Tuning a minibinder against a Campylobacterota beta-lactamase

The target was a beta-lactamase from Campylobacterota, possibly just one domain of it: MKKFLLILPLLLFGADKPCTKCNLNKSQMKCEYYLIQKGDTSKAKECVFYADYLDQTKVYGKASWYYLLALKPKKAIEAAKKAIQMGENFAYEYLGDAYLILGDEEAAKKSYQLFKQKVGNTRFFIMHNFKVLSRIYNNFDAKKAEKMLQ

The starting design was a 75-residue minibinder: MLYKPFNIIEISVEEFKEKFADILKNAEYSPYEDDDEDEDGSLTFIWGRDKDGNKYEFMVWLRKDGSLKVVYRKL

Predicted starting complex, target first:
């Protein structure tokens, strides 16, 4: 069975060699396809593998975002705090996102205000992120998050 | 910015073969994993570069009826 599936790309598309790092790229693409583009939360595990890799390799800000996509807001908080300690101030948004998901509105508002203070106005990218999170988290209110940034 | 939004685009099999033929000649593919299935069938991940070095990623499903579904993005 595995050998048959390995030859399919060679037969159909001319591809002739196994990818040496495809597991990471595959996890990232699957995560983005299912969670960002489709909003299919049953596939959240696809985000966990990539998020853990990012955390283990100290890419903490990006890890925090993928933990949010993985439906793991507590892990997203942990990664965001590490990112902030390393000076990655954009992670204040992810910290706010995670606190809002967990129902801690005071911590969320403080985090979003620190994001605004330290990063400035990146409204276009933030509104995209809020739309993604509102689709995959029933308890993420994008209008409330936007108001807290004001 | 730590994250850029990317659109993953669905294309026809005919357009896939025509538009990406040069990339597919030297592309790499993922070995099959037991959890590489969903409602659209068995999934193969393909990674390659064009002649200018631009990176592309493809997800190709083989449906149970033998038809293909293809999505891709440029990195």
């Amino acid at each position: 069975m595995k050998k048959f599936l390995l030859i399919l790309p060679l037969l159909l598309f001319g591809a002739d060699k196994p990818c040496t790092k495809c597991n990471l790229n595959k996890s990232q693409m699957k995560c983005e396809y299912y969670l960002i583009q489709k909003g299919d939360t049953s596939k959240a595990k696809e985000c966990v593998f990539y998020a853990d890799y990012l955390d283990q390799t100290k890419v903490y800000g990006k890890a925090s975002w993928y933990y949010l996509l993985a439906l793991k807001p507590k892990k997203a908080i942990e990664a965001a705090k590490k990112a902030i300690q390393m000076g990655e101030n954009f992670a204040y948004e992810y910290l706010g996102d995670a606190y809002l998901i967990l129902g801690d509105e005071e911590a969320a508002k403080k985090s979003y205000q620190l994001f605004k203070q330290k990063v400035g106005n990146t409204r276009f990218f933030i509104m995209h992120n809020f739309k993604v999170l509102s689709r995959i988290y029933n308890n993420f209110d994008a209008k409330k998050a936007e108001k807290m940034l004001q | 910015m730590l994250y850029k939004p990317f659109n993953i685009i669905e294309i026809s099999v005919e357009e896939f073969k025509e538009k990406f033929a040069d990339i597919l000649k030297n592309a790499e593919y993922s070995p099959y994993e037991d959890d590489d299935e969903d409602e659209d069938g068995s999934l193969t991940f393909i990674w390659g570069r064009d002649k200018d070095g631009n990176k592309y990623e493809f997800m190709v499903w083989l449906r149970k009826d033998g038809s293909l579904k293809v999505v891709y993005r440029k990195l």

The site centred on a helical stretch of the target, where Met29 and Tyr33 offered a greasy surface bordered by Lys26, Lys30, Glu32 and Gln37. The binder laid its strands across this patch, and one of its loops ran along the target loop holding Lys17 and Cys19. All structures and outcomes here were computed, and none had experimental backing.

The first step, P31E/D36I/E57V/R73L, changed two loop and two strand positions in the binder. Asp36 had formed salt bridges with target Lys26 and Lys30, and Arg73 with target Glu32. Glu57 and Arg73 had rested on target Met29, while Pro31 only grazed the surface. Once these changes were made, the binder was predicted to grip far more loosely than the starting design. It could not be placed reliably, perhaps because it had lost charge pairs on both sides of the patch.

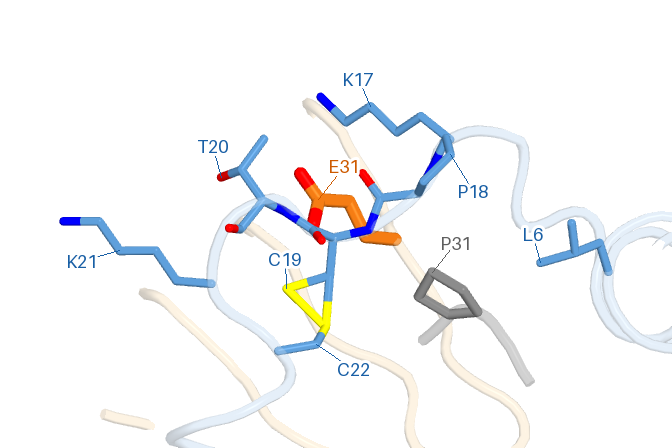
P31E laid onto the earlier pose, with the old side chain in gray, the new one in orange and target residues, including Leu6, Lys17 and Cys22, in blue. In every panel, a dashed line is a polar contact in that particular model; a bond that most other predictions lack is treated as absent in the text.

L24M/A27F/Y29E/S30Y was also built from the starting design. Binder Tyr29 had nestled against target Pro9, Lys17 and Pro18, with backbone hydrogen bonds to Lys17 and Cys19. Leu24, in the binder's helix, had touched target Phe13, while Ala27 and Ser30 made little contact. The variant was modelled as a much weaker binder, with no dependable pose. Trading an aromatic ring for a carboxylate may have unseated the loop.

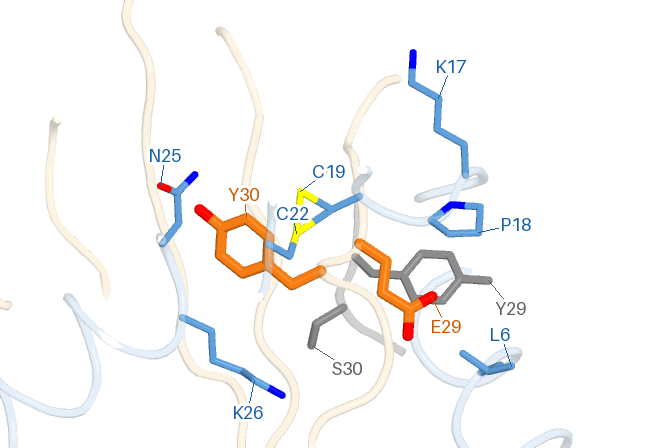
Y29E and S30Y laid onto the earlier pose, near target Lys17, Pro18, Cys19 and Lys26.

In K17E/A27K/Y32H/D38L, the only replaced residue with a firm contact was loop residue Asp38, hydrogen-bonded to target Tyr34. The binder was now expected to bind far less readily. No trustworthy pose emerged, and the sparse original contacts did not explain so large a drop.

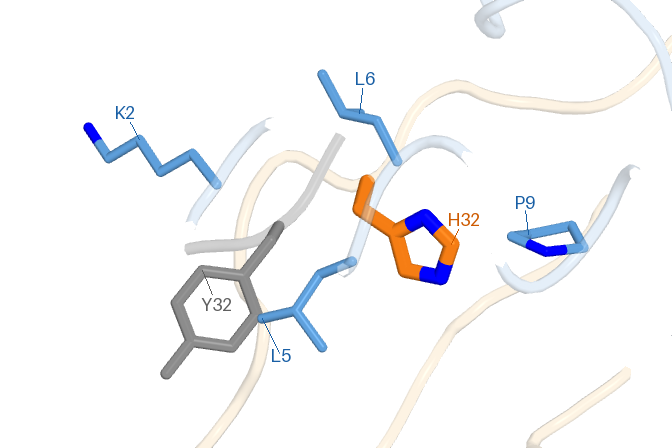
Y32H laid onto the earlier pose, beside target Lys2, Leu5, Leu6 and Pro9.

I8N/E28T/Y29I/W47Q revisited binder Tyr29 along with Glu28, which had leaned on target Lys17 and Cys19. On the strands, Ile8 had covered target Met29 and Tyr33, and Trp47 had brushed target Asn25. Versus the current lead, this was probably the weaker binder. Asn8 added a hydrogen bond to target Gln37, but the pose shifted and Ile29 touched only target Leu11. Losing the backbone pairing between the loops plausibly outweighed the gain.

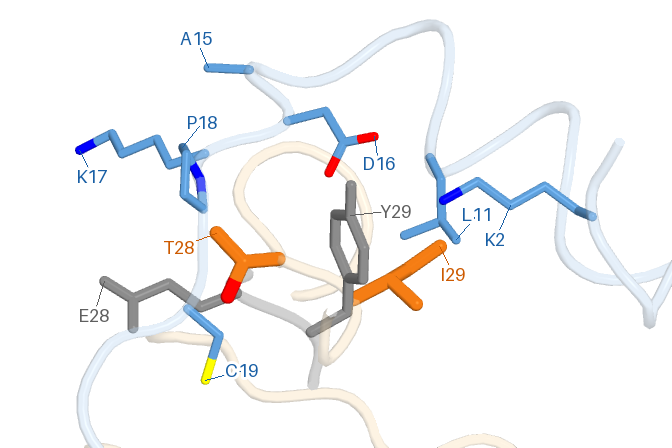
Y29I and E28T, with target Leu11 and the stretch from Ala15 to Cys19.

A27L/P31V/E57D/V60M altered three binder residues with little or no contact, plus Glu57, which lay on target Met29. With these changes, the predicted grip was looser than the current lead's. Asp57 still reached Met29, but the binder moved and its Tyr29 lost the backbone bond to target Lys17, a possible cause.

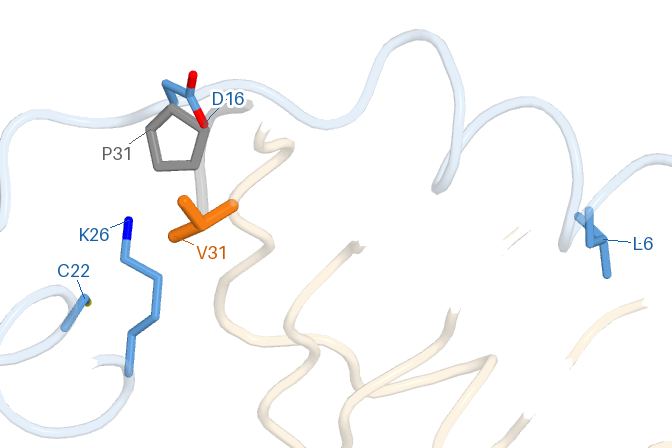
P31V, with target Leu6, Asp16, Cys22 and Lys26.

D35I replaced a loop aspartate that had paired with target Lys45 while sitting near the like charge of target Glu46. The variant was computed to be neither clearly stronger nor weaker, and it was not kept. Ile35 made no lasting contact, so the lost attraction and the relieved repulsion may have cancelled.

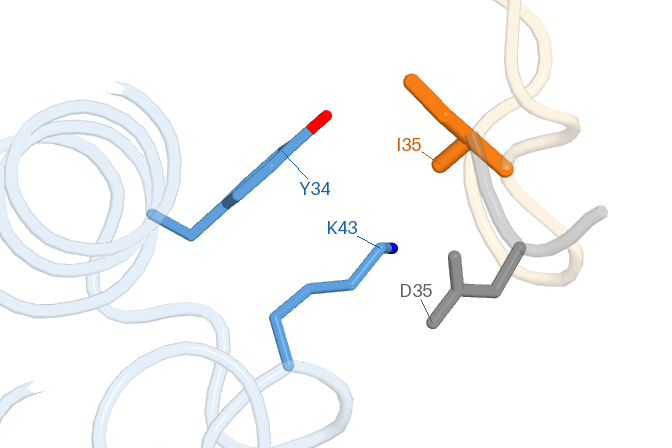
D35I, with the old binder laid onto the new pose, near target Tyr34 and Lys43.

Y3V/E28Y/Y29M/R73W replaced the binder's Glu28 and Tyr29, its salt-bridging Arg73, and loop residue Tyr3, which had lain against target Glu32, Ile36 and Trp65. The binder was now predicted to bind much less readily. Its position was uncertain, perhaps because several separate footholds had been disturbed together.

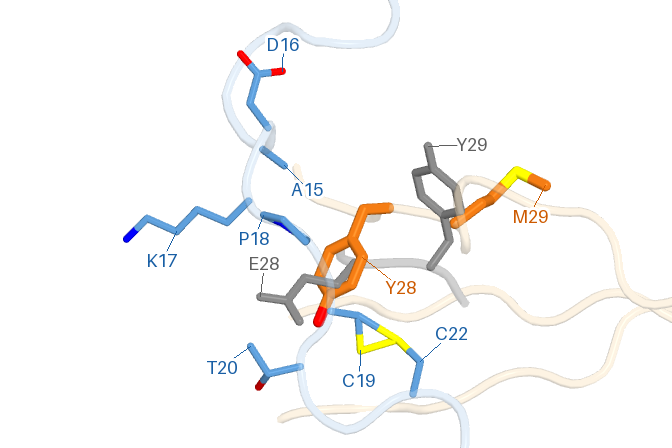
Y29M and E28Y, with target Ala15 through Thr20 and Cys22.

D35N returned to the aspartate near target Lys45 and Glu46, swapping it for its neutral amide. Versus the current lead, this was probably a far weaker binder, and it had no reliable pose. The contacts did not explain this, since isoleucine had removed the same charge at no evident cost.

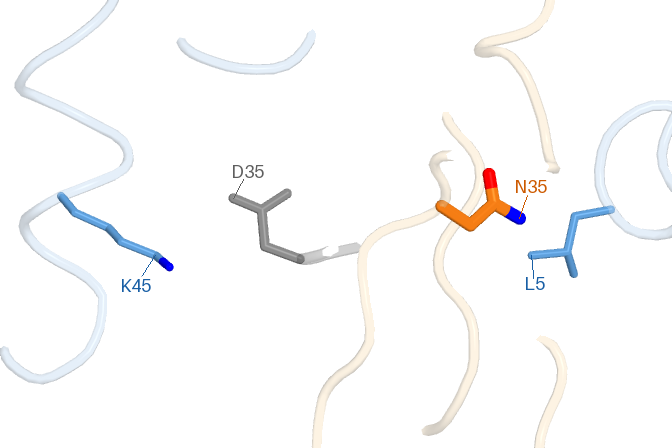
D35N laid onto the earlier pose, with target Leu5 and Lys45.

E28G removed the loop side chain that had rested on target Lys17 and Cys19. Once it was made, the binder was expected to grip more tightly, and the variant became the current lead. Gly28 only skimmed target Phe13, but the pose shifted. Binder Phe6 settled on target Glu32 and Tyr33, and binder Tyr3 hydrogen-bonded to target Gln37, while binder Ile8 let go of target Met29 and lost its bond to Gln37. Glycine's flexibility may have allowed this reseating.

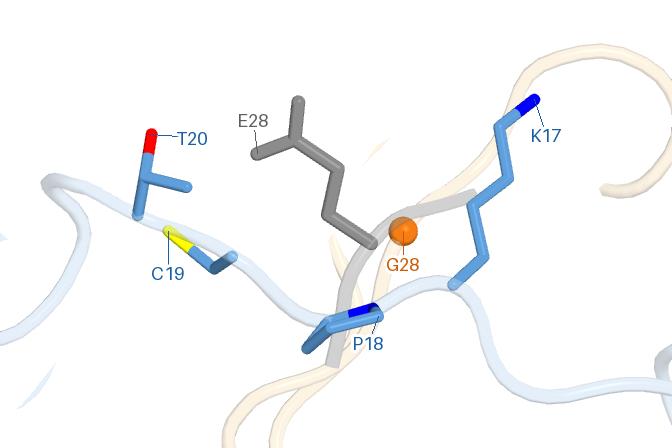
E28G, beside target Lys17, Pro18, Cys19 and Thr20.

L43Q was built from that new lead, at a strand position that no longer touched the target steadily. It was modelled as the weaker binder. Gln43 barely reached target Lys30, and contacts near the target's N-terminus were reshuffled. A polar amide may have supported the binder's sheet less well than leucine did.

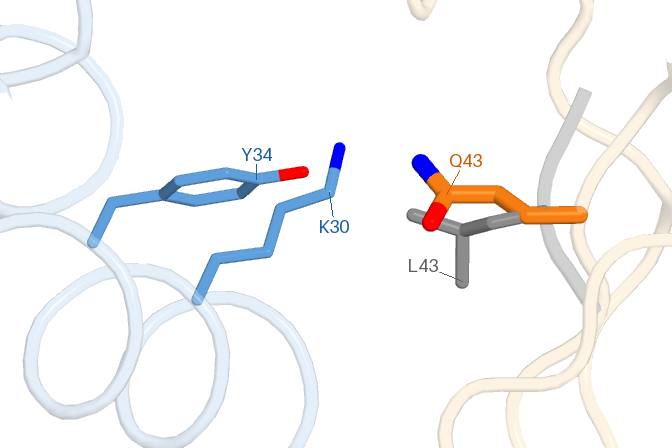
L43Q, with target Lys30 and Tyr34.

Next came M1W/E33N/E57Q/R73K. Binder Met1 had touched target Lys62 and Trp65, Glu57 had touched target Met29, and Glu33 and Arg73 had paired with target Lys26 and Glu32, respectively. The binder was now predicted to bind less readily. Gln57 and Lys73 preserved their contacts, so suspicion fell on Asn33, which lost the salt bridge, and Trp1, which moved to target Phe125.

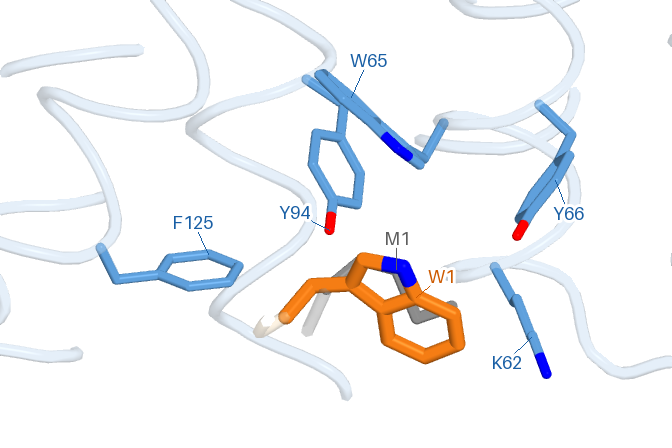
M1W, with target Lys62, Trp65, Tyr94 and Phe125.

K17I/Y29M/D35P/I46F changed binder Lys17, which had rested on target Leu12, Tyr29 along the target loop, the lightly engaged Asp35, and strand residue Ile46, which had rested on target Phe13. Against the current lead, it was probably the weaker binder. The pose shifted and Ile17 found target Phe4, but the other new residues made no steady contact. Losing the tyrosine's packing and backbone pairing was again a plausible cause.

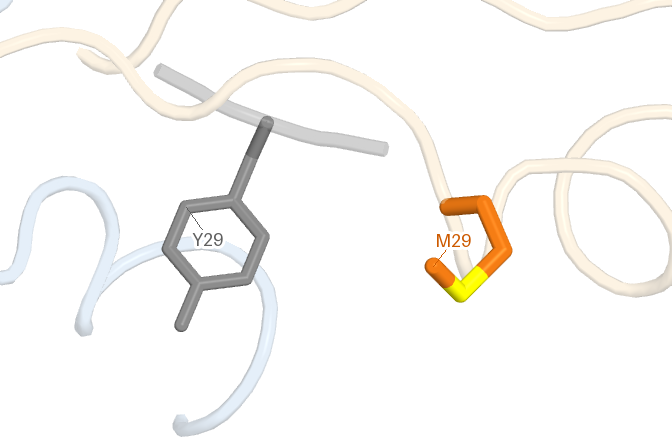
Y29M, with the old binder laid onto the new pose and no target residue near enough to draw.

F16H/N26Y/I46R/R73G replaced binder Phe16 and Ile46, which had met target Leu12 and Phe13, along with the unengaged Asn26 and the partner of target Glu32, Arg73. With these changes, the computed grip was far looser, and no convincing pose remained. Polar groups facing a greasy segment, a lost salt bridge and glycine in a strand could each have contributed.

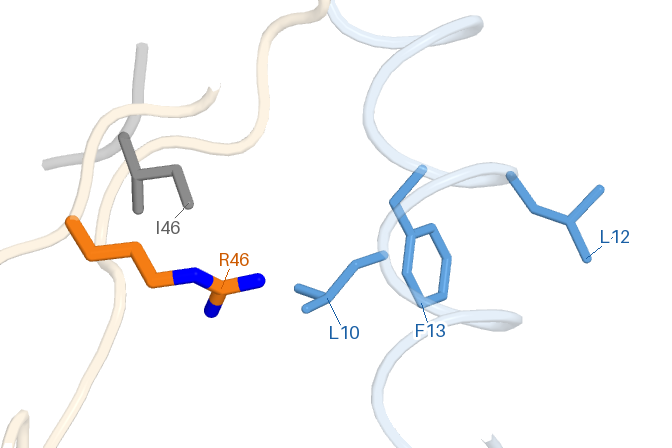
I46R, with target Leu10, Leu12 and Phe13.

S42K was made from the current lead at a strand serine with no steady target contact. It was predicted to be the stronger binder and was carried forward with E28G. Lys42 merely brushed target Phe4, so the contacts left the gain unexplained.

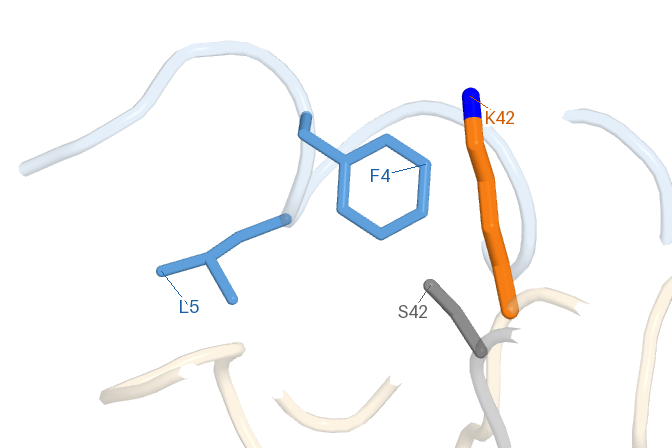
S42K, with target Phe4 and Leu5.

N7D put a negative charge on the binder's first strand, where Asn7 had made no lasting contact. The binder was now expected to bind far less readily. Asp7 made a backbone hydrogen bond to target Gln37 but sat close to target Glu32, and binder Tyr3 and Phe6 lost packing as the pose shifted. Repulsion between the acids was the likely reason.

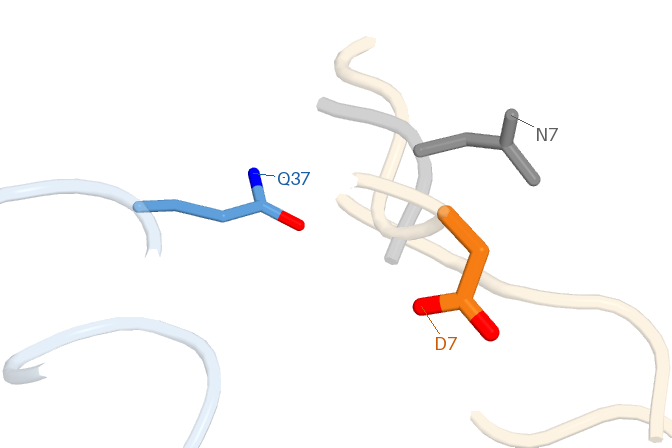
N7D, with the old binder laid onto the new pose, beside target Gln37.

V13L/G28E/D34E/D40N changed one helix and three loop positions. Binder Val13 and Gly28 had grazed target Leu11 and Lys17, respectively, while Asp34 and Asp40 had no steady partners. Versus the current lead, this was probably the stronger binder, and it was kept. Glu34 formed a salt bridge with target Lys26, perhaps thanks to its longer reach. Glu28 leaned on target Lys17 and binder Trp47 gained contact with target Lys26, while Leu13 and Asn40 stayed unengaged. No single change could be credited, but glycine at position 28 was evidently dispensable in this setting.

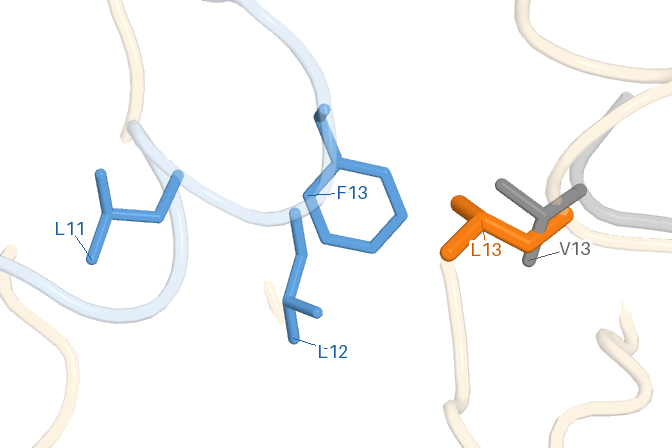
V13L, with target Leu11, Leu12 and Phe13.

That variant was the best overall, with far better predicted binding than the start. Since position 28 had returned to glutamate, its net changes were V13L/D34E/D40N/S42K: MLYKPFNIIEISLEEFKEKFADILKNAEYSPYEEDDEDENGKLTFIWGRDKDGNKYEFMVWLRKDGSLKVVYRKL

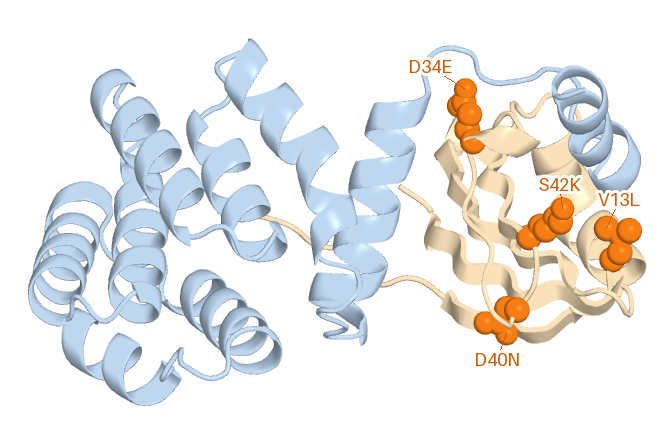
The whole final complex, with the target in pale blue, the binder in pale orange and side chains that differ from the start as orange spheres.

The predictions favored a binder that covered target Met29 and Tyr33 with aromatic and hydrophobic side chains, here Phe6, Ile8, Phe45, Trp47, Met59 and Val71, with binder Tyr3 hydrogen-bonding to target Gln37 nearby. They also favored keeping binder Tyr29 against the target loop, its backbone paired with Lys17 and Cys19. Every variant that replaced this tyrosine fared worse, though none changed it alone.

Around that core, the preferred design matched charges: binder Glu34 and Asp36 faced target Lys26 and Lys30, and binder Arg73 faced target Glu32. The predictions argued against aspartate at binder position 7, near that same Glu32, and, for less clear reasons, against glutamine at position 43 and asparagine at position 35.